The target is a helix-turn-helix domain-containing protein.

Target sequence: MTTTVIERKWHTTAEVAEMLGFGLSKTKMLVLTGEIRSVKIGRNRRILPAWVDEYVNRCATAAEEWSA

Starting minibinder sequence: PNHRMDFDELVDIFERLFDLIDESDVMSSIEKEELKNQAKFILRLVLREEDPGYLSRETKEAIMRLFRRVYYYLHNDPSFRRLLRRIERLLNQ

Modelled complex:
Amino acid sequence: MTTTVIERKWHTTAEVAEMLGFGLSKTKMLVLTGEIRSVKIGRNRRILPAWVDEYVNRCATAAEEWSA
Amino acid sequence: PNHRMDFDELVDIFERLFDLIDESDVMSSIEKEELKNQAKFILRLVLREEDPGYLSRETKEAIMRLFRRVYYYLHNDPSFRRLLRRIERLLNQ
Repeated sequence: MTTTVIERKWHTTAEVAEMLGFGLSKTKMLVLTGEIRSVKIGRNRRILPAWVDEYVNRCATAAEEWSA
Repeated sequence: PNHRMDFDELVDIFERLFDLIDESDVMSSIEKEELKNQAKFILRLVLREEDPGYLSRETKEAIMRLFRRVYYYLHNDPSFRRLLRRIERLLNQ
């Protein structure tokens, strides 16, 4: 029998902080400002994996521009 | 020696502020959006600080202007009054 890995469709802010290697409060701030896109469902805030990737890509692009 | 501002408390205060604005029955959608945009602008100033534990006087003044504007709408809300006391304590160290 093959074990199916259930891929999460949403991340919490705490999970995103772990993924990025940031503190929770910095990550909350990035989410509140919209630097990391999110949605509120009730009092719970959720982030799609793709939205984390978009933030990382913007940061990488900005760093390359400063190096030029 | 300078005392480091509690950055975690600042972020928690703003997180709660956004919730109070969103939950308000006394603000129009436009008023909510304007206040939230002002709050986001201030948080972006904090993000640009080299050390978010040490806010400039300008940034502290901007925070208090925001809270005075929210006070116009939420002065009768006990949750907001408690939040106002929290930010006043945080910034008056």

All structures and outcomes described here are computed predictions rather than experimental measurements.

## Mutant 1: Ser79→Asp

Here Ser79→Asp is examined. Predicted binding to the target is essentially unaffected by it. Position 79 lies in the binder's fourth helix, where neither serine nor aspartate makes a lasting contact with the target. The added negative charge presumably has nothing across the interface to attract or repel. The starting design remains the incumbent, the best design so far.

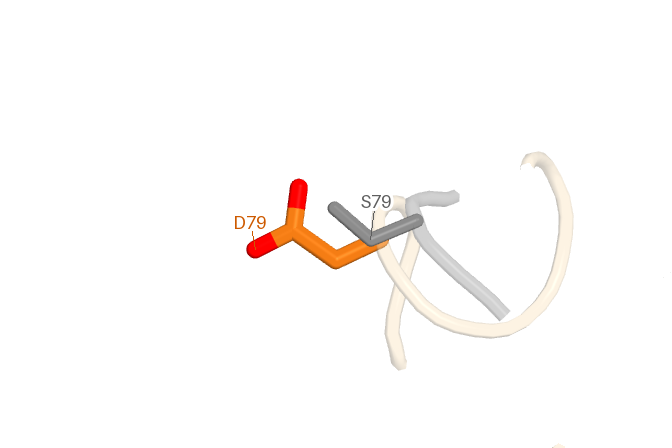
Ser79→Asp, with no target residue near enough to draw; in the close-ups the old side chain is gray, the new one orange and target residues blue. Dashes in these pictures mark polar contacts in a single prediction; only those that persist from model to model count as bonds in the text.

## Mutant 2: Asp8→Glu

The Asp8→Glu variant underperforms the incumbent in predicted binding. Asp8, in the binder's first helix, forms a hydrogen bond with target Ser25, whereas glutamate only grazes that serine. The charge is the same, so the extra methylene may place the carboxylate less favorably, although this does not establish that the hydrogen bond is essential. Asp8 is retained.

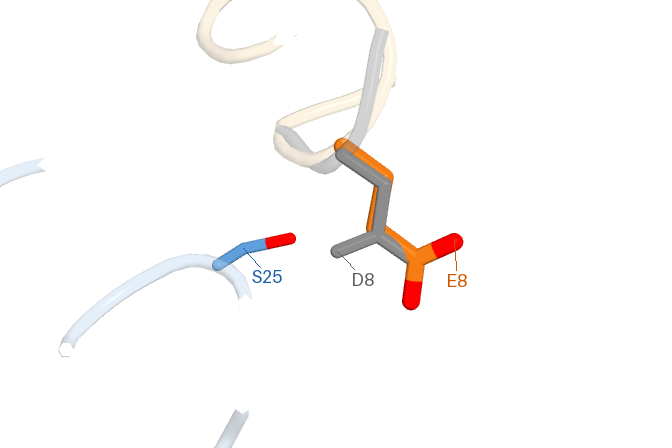
Asp8→Glu beside target Ser25.

## Mutant 3: Val11→Leu

Val11→Leu is a predicted loss for binding. In the first helix, Val11 rests against target Ser25, Lys28 and Met29. Leucine keeps Ser25 and Met29 but loses Lys28, while binder Glu15 picks up contact with target Leu32. Both side chains are hydrophobic, which suggests that the site is better shaped for compact valine. The mutation is discarded.

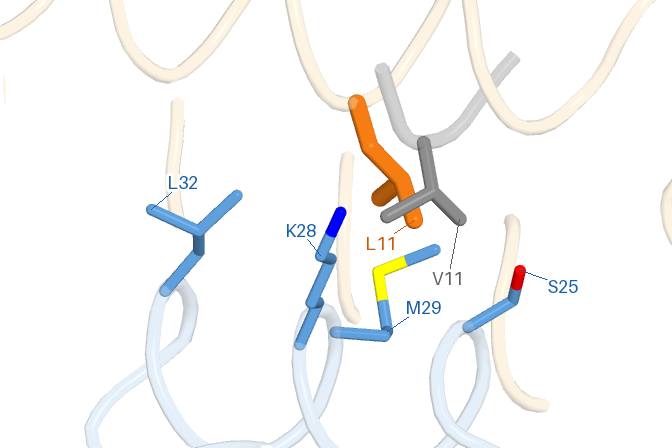
Val11→Leu with target Ser25, Lys28, Met29 and Leu32.

## Mutant 4: Lys40→Asn

This mutant carries Lys40→Asn in the binder's second helix. Predicted binding is diminished by it. Binder Lys40 lies against target Thr33, but asparagine only skims Thr33 and Leu32. The long aliphatic stem of lysine probably offers the threonine a surface that a short amide cannot. A new contact between binder Asp19 and target Arg43 does not compensate, and lysine stays.

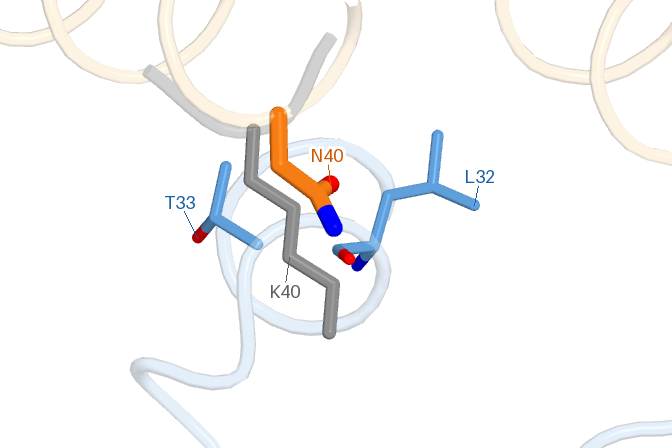
Lys40→Asn near target Leu32 and Thr33.

## Mutant 5: Val70→Ala

In predicted binding, the Val70→Ala variant roughly parallels the incumbent. This position in the binder's third helix has no persistent contact with the target before or after the mutation. Removing two methyl groups here apparently leaves the binding face undisturbed. The incumbent is unchanged.

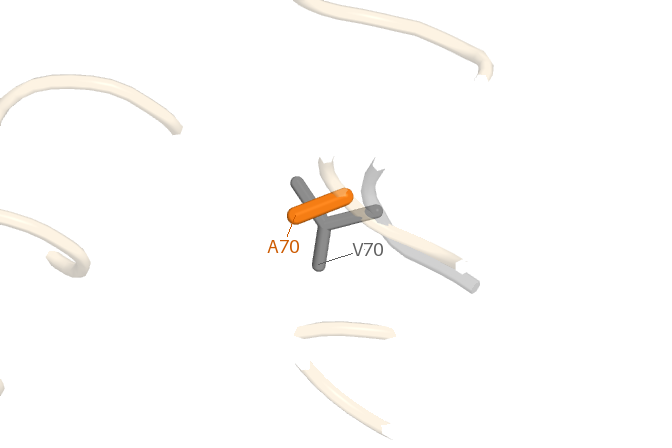
Val70→Ala, with no target residue close enough to be shown.

## Mutant 6: Phe14→Arg

Phe14→Arg is a large predicted loss for binding. Phe14, in the first helix, makes only marginal contact with target Leu32, yet with arginine the binder cannot be placed reliably on the target. So light a contact does not explain the size of the effect. The aromatic ring may support the binder's own fold, or a charge may be poorly tolerated beside the hydrophobic surface. Phenylalanine is kept.

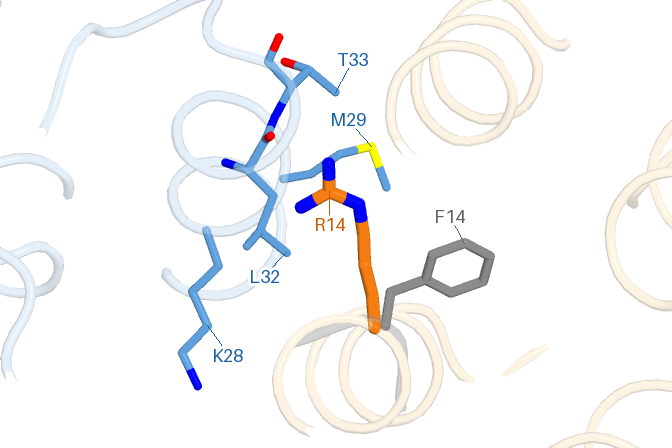
Phe14→Arg laid onto the earlier design's pose, with target Lys28, Met29, Leu32 and Thr33.

## Mutant 7: Asp8→Glu + Leu43→Asp + Leu47→Pro

Here Asp8→Glu + Leu43→Asp + Leu47→Pro is examined. Predicted binding is sharply diminished, and no dependable bound arrangement emerges. In the incumbent's second helix, Leu43 covers target Met29, Leu32 and Thr33, and Leu47 meets target Met29 and Leu30. Aspartate would put a charge against this largely nonpolar patch, and proline would tend to break the helix. Asp8→Glu is already unfavorable alone, so the damage cannot be assigned to one mutation. None is carried forward.

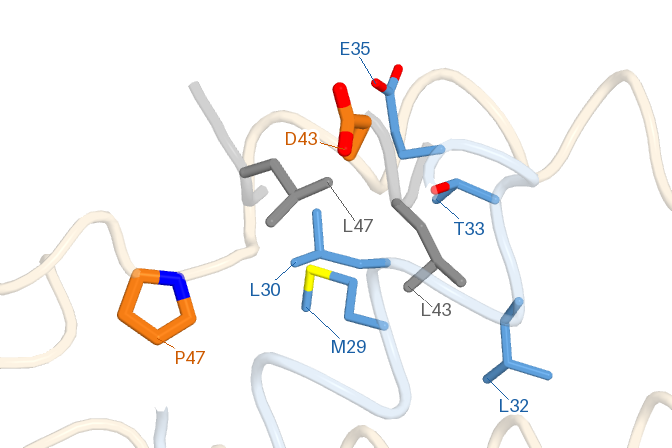
Leu43→Asp and Leu47→Pro laid onto the earlier design's pose, with target Met29, Leu30, Leu32, Thr33 and Glu35.

## Mutant 8: Asp8→Thr + Phe18→Asn + Asp19→Glu

The Asp8→Thr + Phe18→Asn + Asp19→Glu variant falls far below the incumbent in predicted binding. All the mutations lie in the first helix. Thr8 still hydrogen-bonds to target Ser25, now also through the backbone, and Glu19 preserves the salt bridge from Asp19 to target Lys40. Asn18, however, scarcely reaches target Leu32, which Phe18 lies against. Binder Phe7 and Val11 also lose target Ser25, and binder Glu15 stops packing against target Lys28. Reduced nonpolar contact is a plausible cause, though no mutation is isolated. The set is dropped.

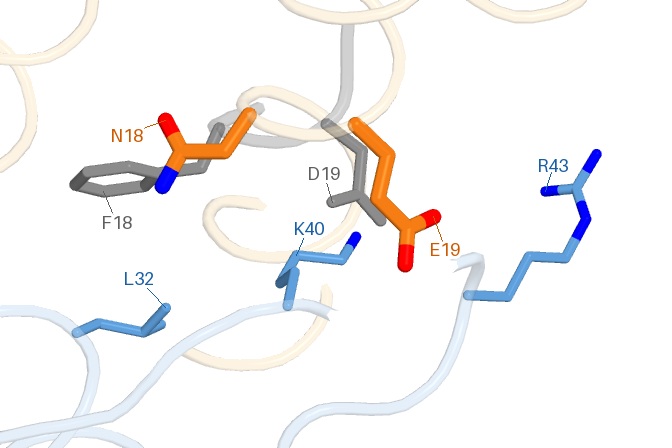
Phe18→Asn and Asp19→Glu with target Leu32, Lys40 and Arg43.

## Mutant 9: Val11→His

Val11→His is predicted to be a major loss for binding. Histidine stays against target Ser25 and Met29 and adds a hydrogen bond to the serine, but gives up Lys28. Binder Glu15 gains target Leu32, while binder Phe7 leaves Ser25 and Met29 and binder Asp12 loses its salt bridge to Lys28. As with leucine, a larger side chain seems to unsettle the seating of the first helix, and the new hydrogen bond does not offset this. Val11 remains.

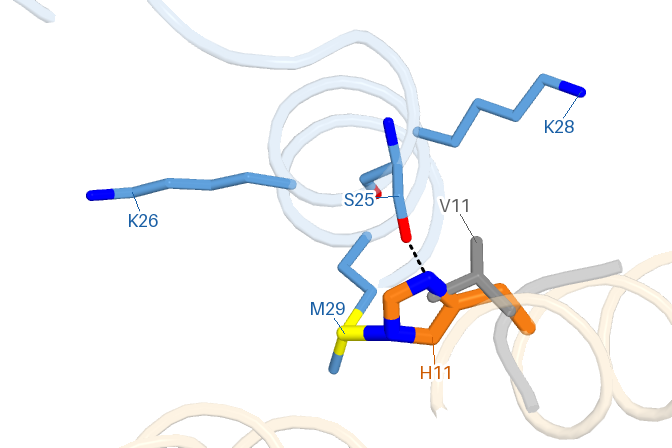
Val11→His with target Ser25, Lys26, Lys28 and Met29.

## Mutant 10: Phe18→Leu

This mutant tests Phe18→Leu. Predicted binding is weakened by it. Leucine still contacts target Leu32, but packing is lost elsewhere: binder Val11 from target Ser25, binder Glu15 from target Lys28, and binder Lys40 from target Thr33. The Val11 and Glu15 losses also occur in the Asn18 mutant, suggesting that the full aromatic ring helps position the binder. Phe18 is retained.

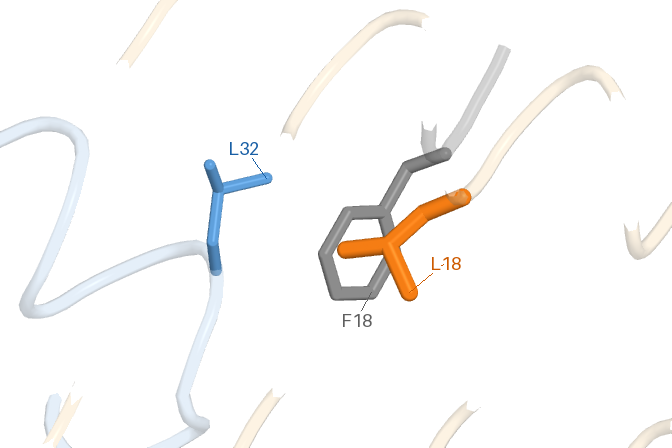
Phe18→Leu next to target Leu32.

## Mutant 11: Pro52→Ser

The Pro52→Ser variant outperforms the incumbent in predicted binding. Neither residue at this second-helix position has sustained contact with the target, and binder Phe7 no longer lies against target Ser25 or Met29. The contacts therefore do not explain the improvement. Serine may relieve a backbone constraint imposed by proline, but that is conjecture. This mutant becomes the incumbent, and subsequent mutants carry Ser52.

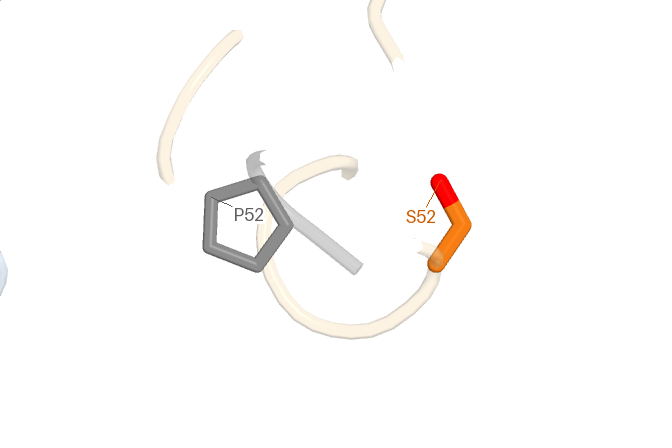
Pro52→Ser with the old binder laid onto the new pose and no target residue near enough to draw.

## Mutant 12: Glu23→Gln + Lys40→Ile + Val46→Ser

Glu23→Gln + Lys40→Ile + Val46→Ser is a predicted loss for binding. Binder position 23, in the first helix, stays clear of the target, and Ile40 maintains the contact with target Thr33. In the second helix, Val46 sits against target Met29, which the smaller, polar serine hardly reaches. Binder Glu50 gains a hydrogen bond to target Ser25, while binder Glu15 loses its packing against target Lys28. Poorer coverage of the methionine may be responsible, but the mutations are not tested separately. All are discarded.

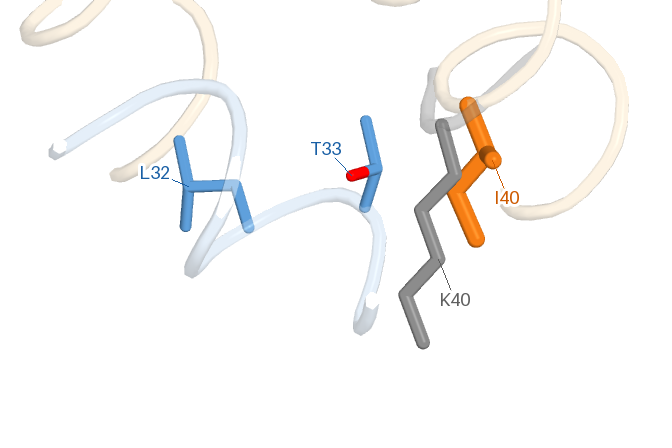
Lys40→Ile with target Leu32 and Thr33.

## Mutant 13: Glu23→Trp + Lys40→Gln + Leu43→Gln

Here Glu23→Trp + Lys40→Gln + Leu43→Gln is examined. Predicted binding is greatly reduced, with no trustworthy model of the complex. Binder Glu23 has no regular target partner to lose, whereas binder Lys40 and Leu43 both contact target Thr33, and the leucine also covers Met29 and Leu32. A polar amide at position 43 probably suits that surface poorly even without a charge, though the other mutations may contribute. The incumbent stands.

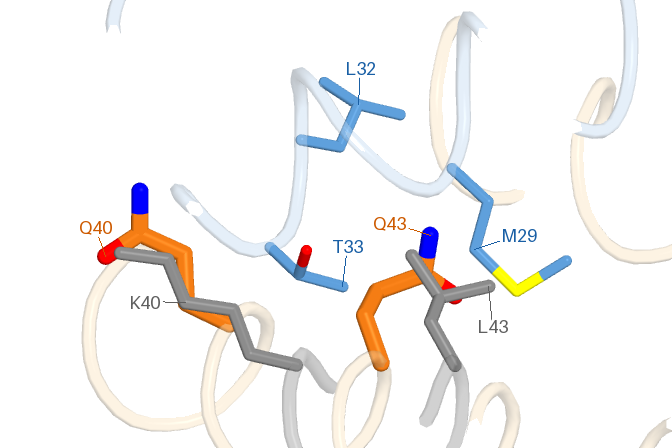
Leu43→Gln and Lys40→Gln with target Met29, Leu32 and Thr33.

## Mutant 14: Lys40→Gly + Leu43→Glu + Leu47→Ile

The Lys40→Gly + Leu43→Glu + Leu47→Ile variant trails the incumbent by a wide margin in predicted binding. Its position on the target is again uncertain. Glycine removes the side chain that meets target Thr33 and tends to destabilize helices, while glutamate brings a charge to the nonpolar site of Leu43. Isoleucine reshapes a side chain that contacts target Lys26, Met29 and Leu30 in the incumbent. The result fits a hydrophobic requirement at position 43 but cannot show whether Ile47 alone is tolerated. None is adopted.

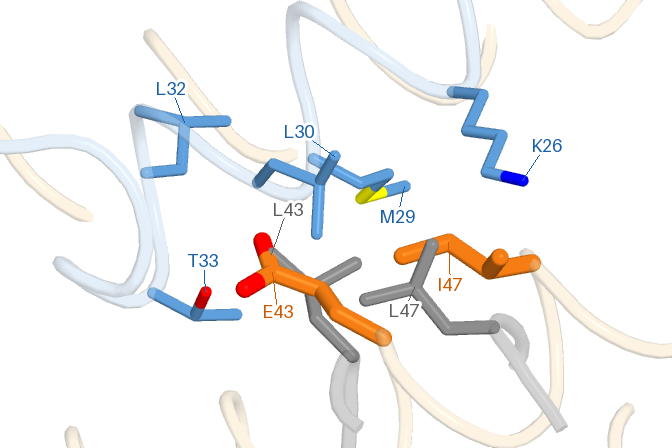
Leu43→Glu and Leu47→Ile with target Lys26, Met29, Leu30, Leu32 and Thr33.

## Mutant 15: Leu43→Phe

Leu43→Phe is a severe predicted loss for binding. Phenylalanine contacts the same target residues, Met29, Leu32 and Thr33, and binder Phe7 regains Met29. However, binder Glu15 loses both its packing and its salt bridge with target Lys28, and binder Arg44 loses its hydrogen bond to the backbone of target Thr33. The bulkier ring likely displaces its neighbors, implying that this site needs the right size as well as hydrophobicity. Leu43 is kept.

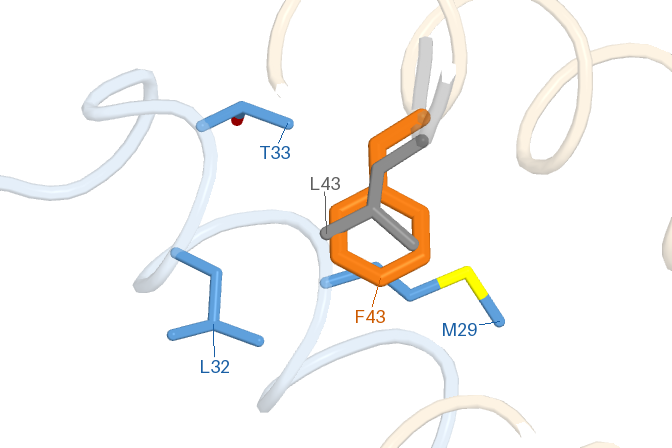
Leu43→Phe with target Met29, Leu32 and Thr33.

## Mutant 16: Asp8→Pro + Glu23→Asp + Glu50→Tyr

This mutant combines Asp8→Pro + Glu23→Asp + Glu50→Tyr. Predicted binding is enhanced by the combination. In the second helix, Glu50 contacts target Met29, and tyrosine extends the contact to target Lys26. An aromatic ring is well suited to lie against methionine and the aliphatic stem of lysine. Binder Asp23, like the glutamate before it, makes no lasting target contact. Pro8 only brushes target Ser25, forfeiting the hydrogen bond, and binder Asp12 loses its salt bridge to target Lys28, so both interactions appear dispensable in this setting. Tyr50 is a plausible source of the gain, but its effect is not isolated. All the mutations are carried forward.

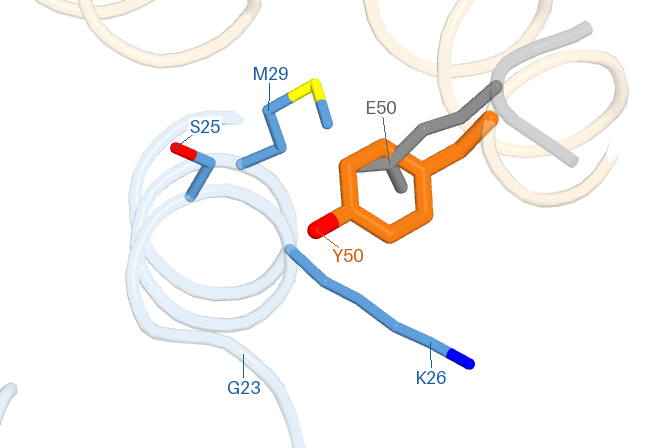
Glu50→Tyr with target Gly23, Ser25, Lys26 and Met29.

## Final design

Mutant 16 is the best design overall. It differs from the start by Asp8→Pro + Glu23→Asp + Glu50→Tyr + Pro52→Ser, is predicted to bind far better, and has a confidently modelled interface.

Final sequence: PNHRMDFPELVDIFERLFDLIDDSDVMSSIEKEELKNQAKFILRLVLREYDSGYLSRETKEAIMRLFRRVYYYLHNDPSFRRLLRRIERLLNQ

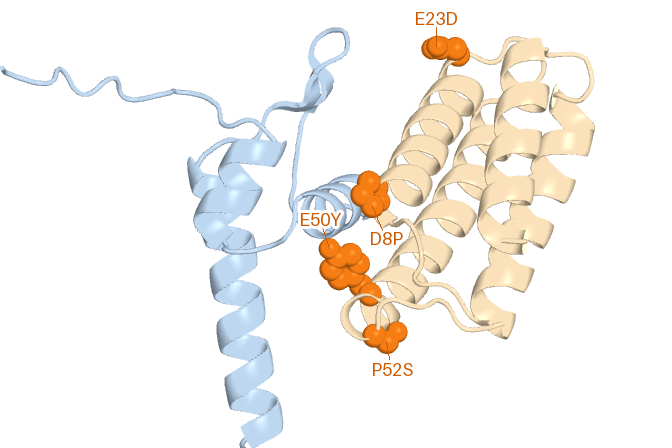
The whole final complex, with the target pale blue, the binder pale orange and the side chains that differ from the start as orange spheres.

## What the target wants from a binder

The predictions favor closely fitted hydrophobic side chains over the target helix bearing Met29, Leu30, Leu32 and Thr33. The binder's second helix supplies Leu43 at the center, Val46 and Leu47 around Met29, Tyr50 against Met29 and Lys26, and the long stem of Lys40 against Thr33. Its first helix supplies compact Val11 against target Ser25, Lys28 and Met29, and aromatic Phe18 against Leu32. Binder Phe14 is favored over arginine despite little direct contact.

Complementary charges border this patch in the final model. Binder Glu15 pairs with target Lys28 and also touches Leu32, and binder Asp19 pairs with target Lys40. Binder Arg44 pairs with target Glu35 while hydrogen-bonding to the backbone of Thr33. None of these side chains is mutated alone, so their individual value is uncertain. Away from the interface, serine is favored over proline at binder position 52, while the mutations at 70 and 79 make little difference.

The predictions disfavor larger side chains at binder positions 11 and 43, a smaller one at 18, asparagine at 40 and glutamate at 8. Polar or charged residues at 43, serine at 46 and proline at 47 also look best avoided, although they appear only in combinations. An added hydrogen bond or an extra contact does not appear to compensate for disturbing the fit around target Met29 and Leu32.